# Mutating an antibody Fv against a RidA family protein

The target was a RidA family protein from Actinomycetes.

Target sequence (residues named without a prefix): MSAALTPPPAQTFRAVTGTLVMFAGVVGVDDAWRPVKGSFLDEAAAVFARLNSNLADAGLDRDSVVSARCYLTDFADFADFNVAWQAFFGPGAPPRTTIGATLHPPFRFEIEIVAEKPAPAIAPEKGTHP

Starting Fv (heavy chain H: and light chain L:, each numbered sequentially): VH: QVQLQQSGAELVKPGASVKLSCKASGYSYTYYYIYWVKQRPGQGLEWIGEILMSAGITNFNEKFKSKATLTVDKSSSTAYMQLSSLTSEDSAVYYCTRGIVLSYWGQGTLVTVSA VL: DIQMTQSPASLSVSVGETVTITCRASENIDNMLAWYQQKQGKSPQLLVYAASKLADGVPSRFSGSGSGTQYSLKINSLQSEDFGSYYCQHFLKYPITFGGGTKLEIK

In silico complex, binder last:
Amino acid sequence: MSAALTPPPAQTFRAVTGTLVMFAGVVGVDDAWRPVKGSFLDEAAAVFARLNSNLADAGLDRDSVVSARCYLTDFADFADFNVAWQAFFGPGAPPRTTIGATLHPPFRFEIEIVAEKPAPAIAPEKGTHP
Amino acid sequence: QVQLQQSGAELVKPGASVKLSCKASGYSYTYYYIYWVKQRPGQGLEWIGEILMSAGITNFNEKFKSKATLTVDKSSSTAYMQLSSLTSEDSAVYYCTRGIVLSYWGQGTLVTVSA
Amino acid sequence: DIQMTQSPASLSVSVGETVTITCRASENIDNMLAWYQQKQGKSPQLLVYAASKLADGVPSRFSGSGSGTQYSLKINSLQSEDFGSYYCQHFLKYPITFGGGTKLEIK
């Protein structure tokens, strides 16, 4: 017998009317590009913190994210991944795909995002989904 | 082995400001948040806000937004909280903490506001 | 803001008893809930996260349960080192808020 699965804590879609900004995949490294030590949650915290710094460098924030691809080496970490994901994005999290992958050791988690930059102000601004 | 070392107790007068520090050690990276929590004597815990060490990005509990200013010195891995226009309501222990689930706590800094 | 209502405010109990502390959120927090223990004069320490997962090094006599808006922390066979204050906390969205606390006193 199989139990009902929990729906992802993520939107099913997000419409885009602005410019897409593609970000490189992010893994949990320190400033010297060495893997961070600790639990999966420690690694995921570093991943999301680096992601937020990368967004800020582009003049964006976590609300700008419109799509995510998430890679796990071991689905035993899936519950802790969802904790880190929900703590970062909150109730309005973007659409995501989460799959198993071999990652460069010792990484357990990698995330790849696409964000939206608003269209230039020289044209009438289109309404977006509230 | 993450450790958070907070600055020492403060005795200050009403109307003054105080700047508290929280130094993180154990790793040489900046991709983490420092959270600040207030605890008045015999009372519960209140979340004040957070700051990202790497970029200085903040989020605040609206209740504390005009009271607290959060900053970081990235090179020393030190977060700061300045409390302004102090009143007796600001007398409390202030903790810094780190981790998605607040796994690492500083020892706390007692601030006493006394005329 | 999500309000966290914790009960009871205090308990006086004996070593060996089983204790249950409850926490109600004003809206669904989707298991984004943690429990902390604070011994007198010390910093809080994480006990449980994600409603039911024990933090590293926490004795198995502690357990968390619940979903939606209703959550509990259970301490089986209370030990003398378990007295202190207990707080629930949600981390679903800003602002992060704590329950009012439960003071657990050893009779």

All structures and binding effects described here were computed and should not be taken as laboratory findings.

## H:Y29S and L:D30E

In the starting design, the first reference, H:Tyr29 in CDR-H1 lay against the target's loop residues Asp30 and Val36, while L:Asp30 in CDR-L1 hydrogen-bonded to Gln86. The first candidate replaced them with serine and glutamate.

The predicted hold on the target tightened, and this became the reference. H:Ser29 touched only Asp30, and L:Glu30 kept the Gln86 bond. New hydrogen bonds joined H:Ser28 to Asp30 and the H:Thr30 backbone to Asp31. Removing the ring may have let the loops settle together, though neither mutation was tested alone.

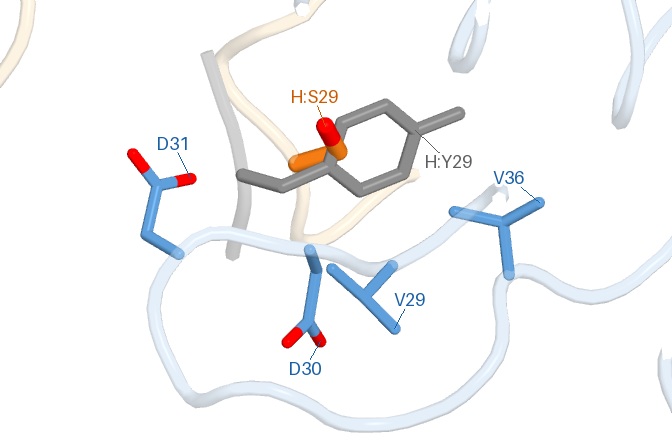
H:Y29S beside Asp30, Asp31 and Val36, with the old side chain gray, the new one orange and target residues blue. Throughout, dashed lines are the polar contacts of just the one model drawn; the text follows the consensus of the predictions, so the two can differ.

## H:T30P and H:Y33R

H:Thr30 held Asp31 through packing and hydrogen bonds, including the backbone one. H:Tyr33, also in CDR-H1, hydrogen-bonded to Asn52 and Arg62.

The pair severely impaired predicted binding and was dropped. The complex could not be placed reliably, so no new contacts could be read. Proline lacks threonine's hydroxyl and restricts the backbone, which might have disrupted the hold on Asp31, but this candidate could not separate the two mutations.

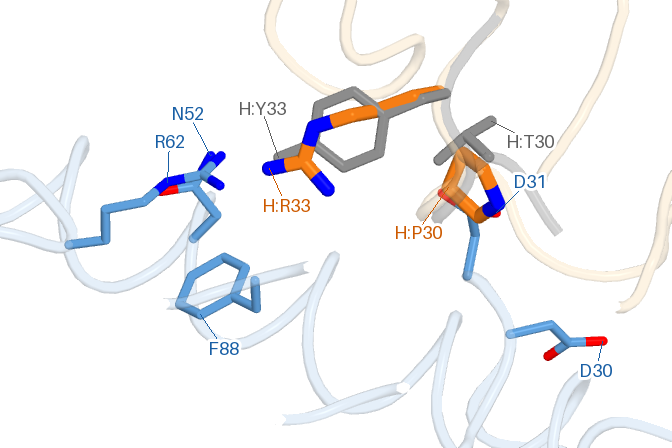
H:T30P and H:Y33R laid onto the earlier design's pose, near Asp31, Asn52 and Arg62.

## H:L52K

H:Leu52 in CDR-H2 rested on Ala49, in a target helix.

With lysine there, predicted binding fell sharply, and the reference stood. Again no trustworthy arrangement emerged. An alanine methyl group offers a charge no partner, so the position probably favored a nonpolar side chain.

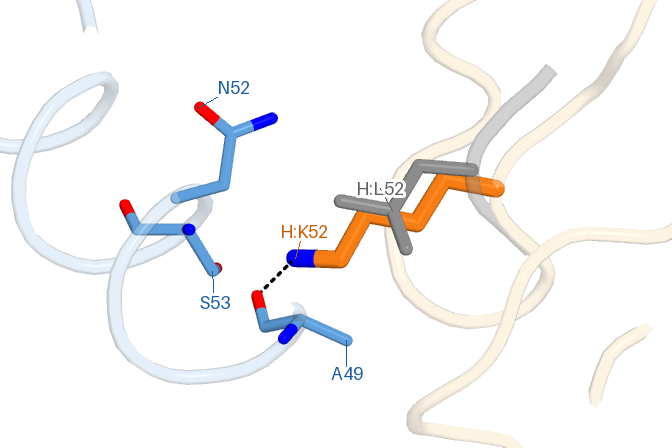
H:L52K near Ala49, Asn52 and Ser53.

## H:A55K

H:Ala55, further along CDR-H2, only grazed Ser53.

Given a lysine instead, the expected affinity increased, and the candidate became the reference. H:Lys55 lay along Ser53 and formed a salt bridge with Asp57. H:Ile100 gained contact with Ala44, while H:Ser28 lost its Asp30 bond and H:Ile57 eased away from Asn52 and Ala56. Reaching an acidic partner that alanine could not use apparently outweighed those losses.

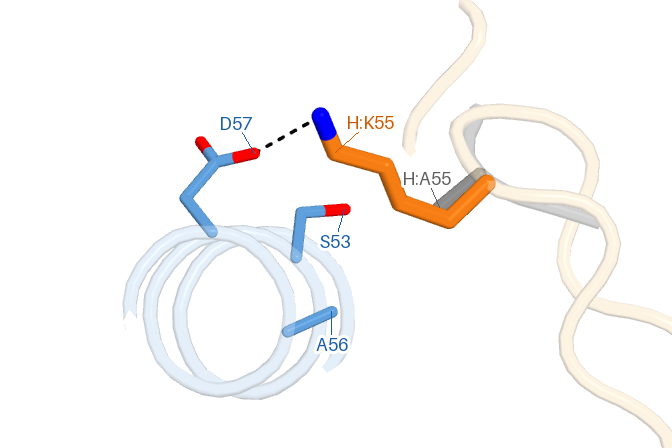
H:A55K with Ser53, Ala56 and Asp57.

## H:S103Q and L:F91L

H:Ser103 in CDR-H3 had no lasting target contact, and L:Phe91 in CDR-L3 pressed on Val83.

These mutations made modelled binding stronger, and both were carried forward. H:Gln103 merely brushed Leu41 and Asp42, and L:Leu91 brushed Gln86 and Ala87. H:Leu52 added packing against Asn52. Such light contacts did not explain the gain or show which mutation supplied it.

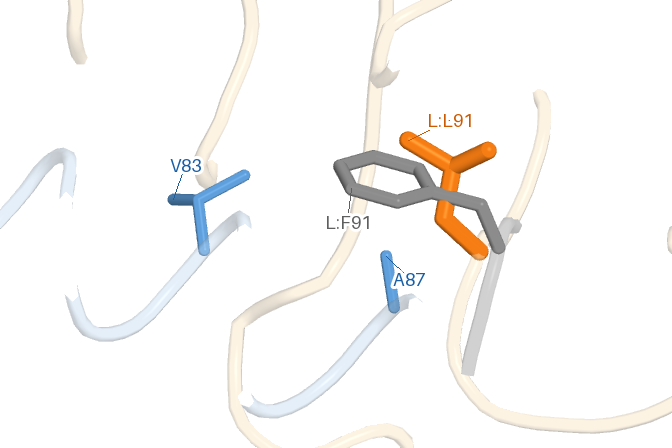
L:F91L near Val83 and Ala87.

## H:Y32N

H:Tyr32 in CDR-H1 made only glancing contact with Ala49.

Asparagine left the predicted hold neither tighter nor looser, so the reference was kept. H:Asn32 touched Ala49 just as lightly, and H:Ser29 gained a hydrogen bond to Asp31. The ring seemed to have contributed little to the interface.

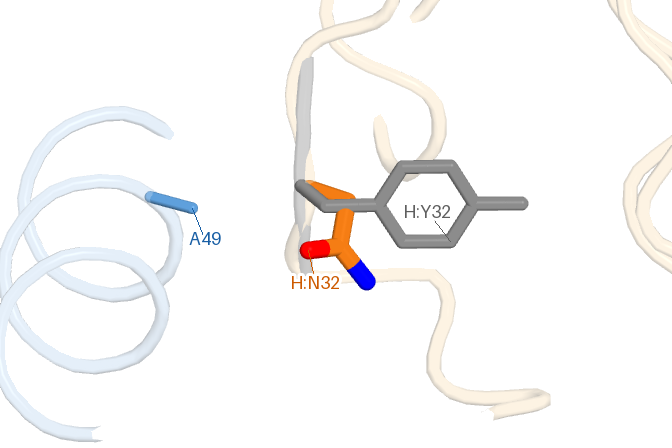
H:Y32N beside Ala49.

## H:S29Y and L:M32V

H:Ser29, which touched Asp30, was returned to tyrosine. Valine replaced L:Met32, a CDR-L1 residue spanning Val83, Gln86 and Ala87.

The combination impaired predicted binding and was discarded. H:Tyr29 regained Val36, but L:Val32 reached only Gln86. H:Tyr33 lost its packing on Ala49, and H:Leu52 on Asn52. Short, branched valine probably covered the helix less well than methionine, although the restored tyrosine may also have cost something.

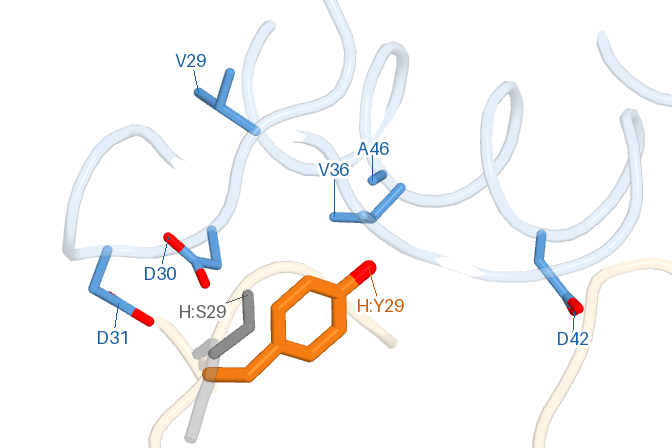
H:S29Y near Asp30, Asp31 and Val36.

## L:L92R and L:K93F

L:Leu92 and L:Lys93 in CDR-L3 both leaned on Pro91, in a target loop.

With arginine and phenylalanine, computed binding stayed put, as did the reference. Both new residues still met Pro91, though L:Glu30 lost its Gln86 bond. The proline ring may simply have needed carbon atoms to rest against, which all these side chains could provide.

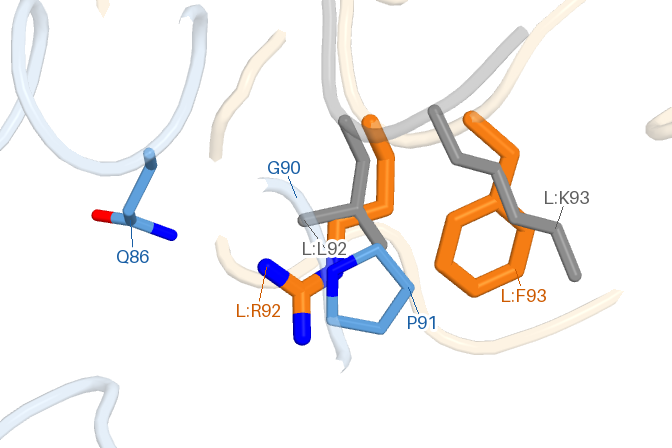
L:L92R and L:K93F near Gln86, Gly90 and Pro91.

## H:Y27F

H:Tyr27 in CDR-H1 had touched Lys37 at the start, but by now only skimmed Val36.

On removal of its hydroxyl, the expected affinity remained about level, and the mutation was not adopted. H:Phe27 made no persistent contact, while H:Tyr31 picked up Ser53. The position was probably too peripheral for the hydroxyl to matter.

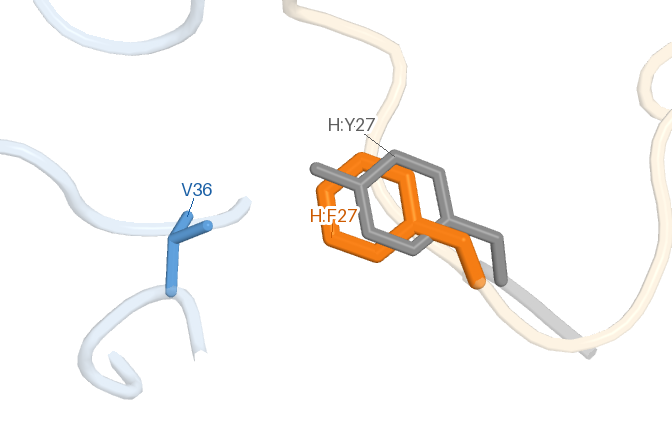
H:Y27F near Val36.

## H:K55E and L:L92T

H:Lys55 lay on Ser53 and paired with Asp57, while L:Leu92 rested on Pro91.

Glutamate and threonine made predicted binding weaker, so the reference stayed. H:Glu55 still met Ser53 but put a negative charge beside Asp57. L:Thr92 only grazed Gln86, Gly90 and Pro91. Trading attraction for repulsion was a likely cause, with poorer packing at Pro91 possibly adding to it.

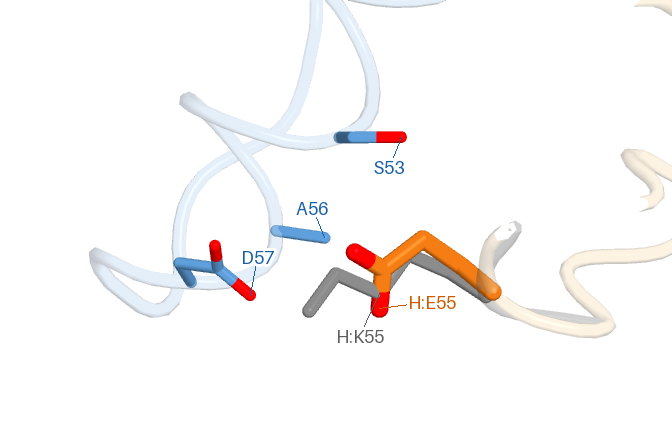
H:K55E with Ser53, Ala56 and Asp57.

## H:Y33R

This candidate tested the arginine alone. In the current reference, H:Tyr33 packed against Ala49 as well as hydrogen-bonding to Asn52 and Arg62.

The modelled hold was essentially unchanged, and tyrosine was retained. H:Arg33 kept the Asn52 bond, but lost the other contacts and sat near the like-charged Arg62. The contacts did not explain this tolerance. The result pointed toward H:T30P as the main problem in the earlier pair, although the reference had changed since then.

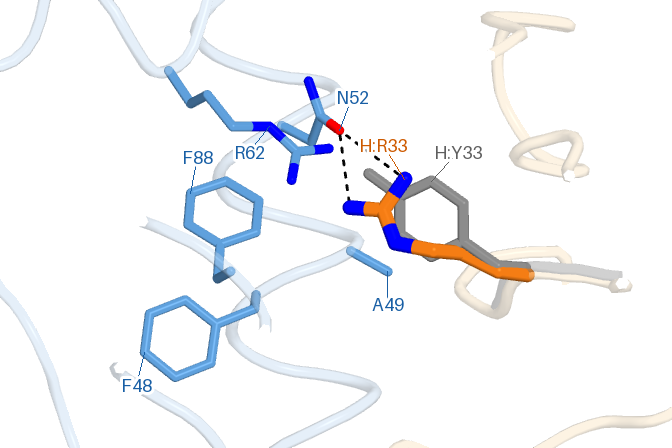
H:Y33R near Ala49, Asn52 and Arg62.

## H:I100V

H:Ile100 in CDR-H3 sat against a nonpolar patch formed by the helical residues Ala44, Ala45 and Ala84.

Shortening it to valine hardly moved predicted binding, and isoleucine stayed. H:Val100 exchanged Ala44 for Val83 and kept the other alanines, while H:Tyr31 gained Ser53. Either branched hydrophobic residue seemed able to cover this patch.

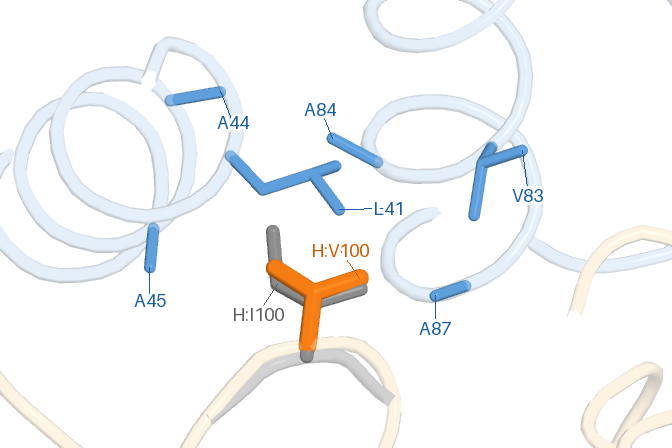
H:I100V among Ala44, Ala45, Val83 and Ala84.

## H:Y31K and H:I57S

H:Tyr31 in CDR-H1 stretched from Asp30 and Asp31 in the loop to Ala49 and Arg50 in the helix. H:Ile57 in CDR-H2 lightly touched Asn52 and Ala56.

With lysine and serine, computed binding dropped steeply, and neither was kept. H:Lys31 contacted only Arg50, itself positively charged, and H:Ser57 had no steady partner. Losing the broad aromatic surface was the likelier cause, but the mutations were not separated.

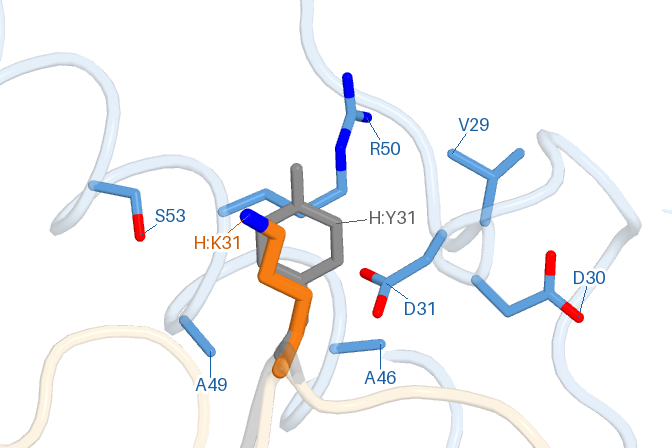
H:Y31K near Asp30, Asp31, Ala49 and Arg50.

## H:K55A and L:E30F

H:Lys55, the partner of Ser53 and Asp57, went back to alanine. L:Glu30, hydrogen-bonded to Gln86, became phenylalanine.

The expected affinity decreased, leaving the reference in place. The salt bridge and hydrogen bond vanished, and the new residues just skimmed Ser53 and Gln86. H:Ile57 regained Asn52, but packing was lost from H:Tyr33 to Ala49, H:Ile100 to Ala44 and L:Leu92 to Pro91. This fitted the earlier predicted benefit of lysine, while leaving the cost of L:E30F uncertain.

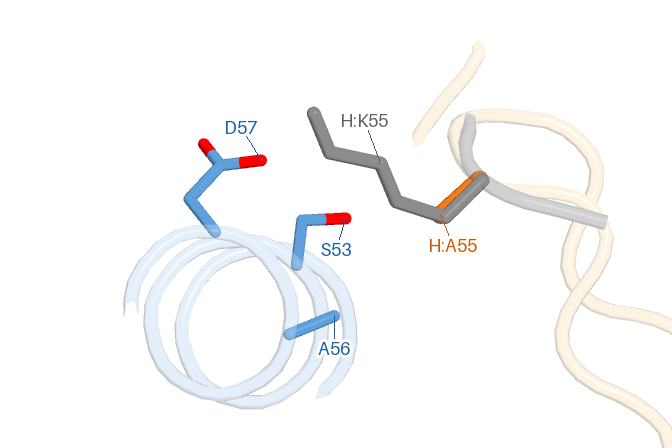
H:K55A with Ser53, Ala56 and Asp57.

## H:S54D

H:Ser54 in CDR-H2 hydrogen-bonded to Ser53 on the target helix.

Aspartate made predicted binding no different and was not taken forward. H:Asp54 kept the bond but approached the negative Asp31. H:Lys55 added a hydrogen bond to Ser53, while H:Tyr31 released Ala49 and H:Leu52 released Asn52. These gains and losses may have cancelled.

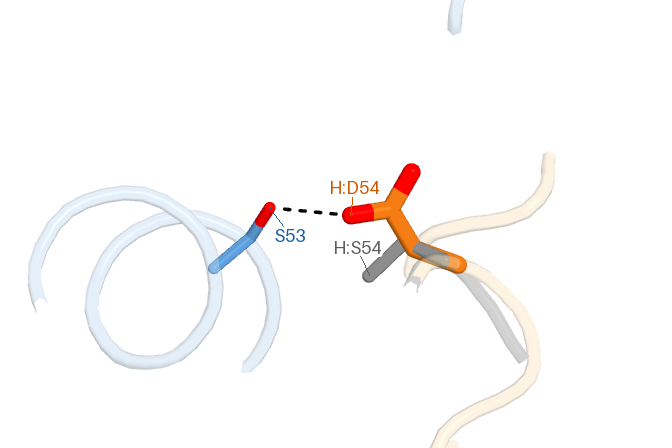
H:S54D beside Ser53.

## L:Y49G

L:Tyr49, a framework residue, packed against Leu41 and Asp80 and also hydrogen-bonded to Asp80.

Glycine left the predicted hold far looser, and the candidate was set aside. L:Gly49 made no stable contact. H:Val101 picked up Leu41, but H:Ile100 lost Ala44 and L:Leu92 lost Pro91. Tyrosine probably suited this site by offering a ring for the leucine and a hydroxyl for the aspartate, and glycine's flexibility may have compounded the loss.

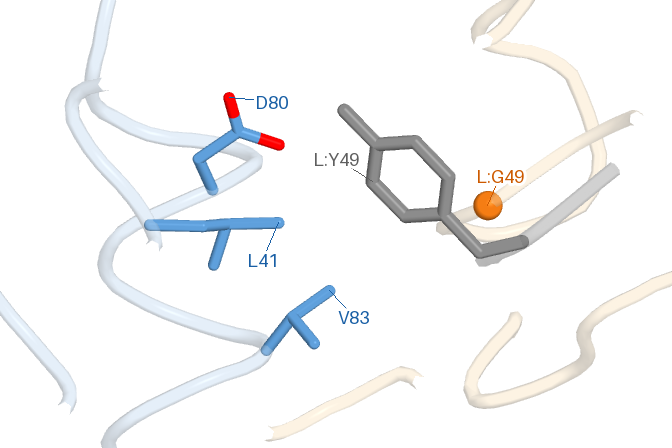
L:Y49G near Leu41, Asp80 and Val83.

## H:S29K

H:Ser29 sat against Asp30 in the acidic target loop.

Lysine did not appreciably shift modelled binding, so serine remained. H:Lys29 made a backbone hydrogen bond to Asp31 but no salt bridge. H:Ser28 now met Asp30, and H:Tyr27 met Lys37 and Gly38. A positive charge near acidic residues apparently brought little without a direct pairing.

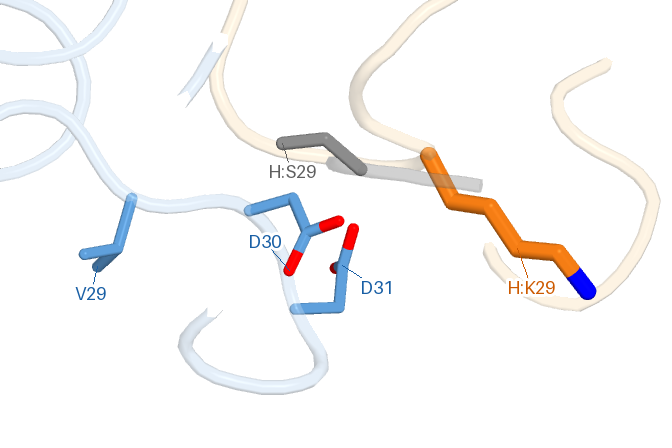
H:S29K near Val29, Asp30 and Asp31.

## The resulting design

The best design was the reference established by the fifth candidate, carrying H:Y29S, H:A55K, H:S103Q, L:D30E and L:F91L. It was predicted to bind far better than the start, with a confidently modelled interface.

Final Fv: VH: QVQLQQSGAELVKPGASVKLSCKASGYSSTYYYIYWVKQRPGQGLEWIGEILMSKGITNFNEKFKSKATLTVDKSSSTAYMQLSSLTSEDSAVYYCTRGIVLQYWGQGTLVTVSA VL: DIQMTQSPASLSVSVGETVTITCRASENIENMLAWYQQKQGKSPQLLVYAASKLADGVPSRFSGSGSGTQYSLKINSLQSEDFGSYYCQHLLKYPITFGGGTKLEIK

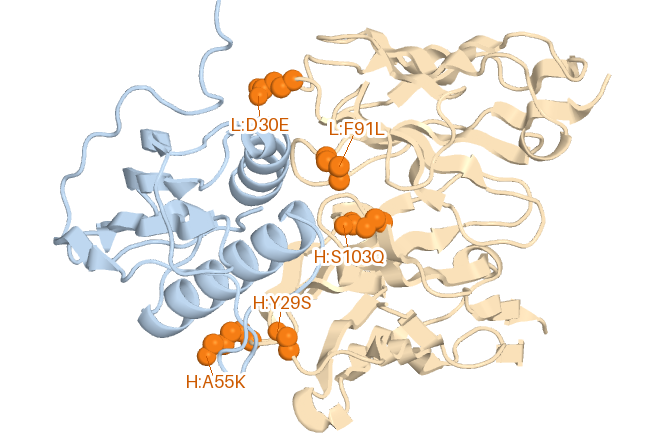
The final complex, with the target pale blue, the binder pale orange and side chains that differ from the start as orange spheres.

## What the predictions favored

The clearest preferences came from single mutations: lysine at H:55 to pair with Asp57, nonpolar leucine at H:52 against Ala49, and tyrosine at L:49 against Leu41 and Asp80. Paired mutations suggested, less firmly, keeping H:Thr30 on Asp31, the H:Tyr31 ring between loop and helix, and the long L:Met32 across Val83, Gln86 and Ala87.

The alanine patch accepted isoleucine or valine at H:100, and Ser53 accepted either hydrogen-bonding residue tried at H:54. Positions H:27, H:32, H:33, L:92 and L:93 also tolerated some change, as did H:29 with serine or lysine. The best design also paired L:Lys53 with Asp80, L:Tyr94 with Arg62 and H:Tyr104 with Asp42, though these were never varied.

The predictions argued against lysine at H:52 and glycine at L:49. With the caution due to paired mutations, they also disfavored proline at H:30, lysine at H:31, valine at L:32 and an acidic side chain at H:55 facing Asp57.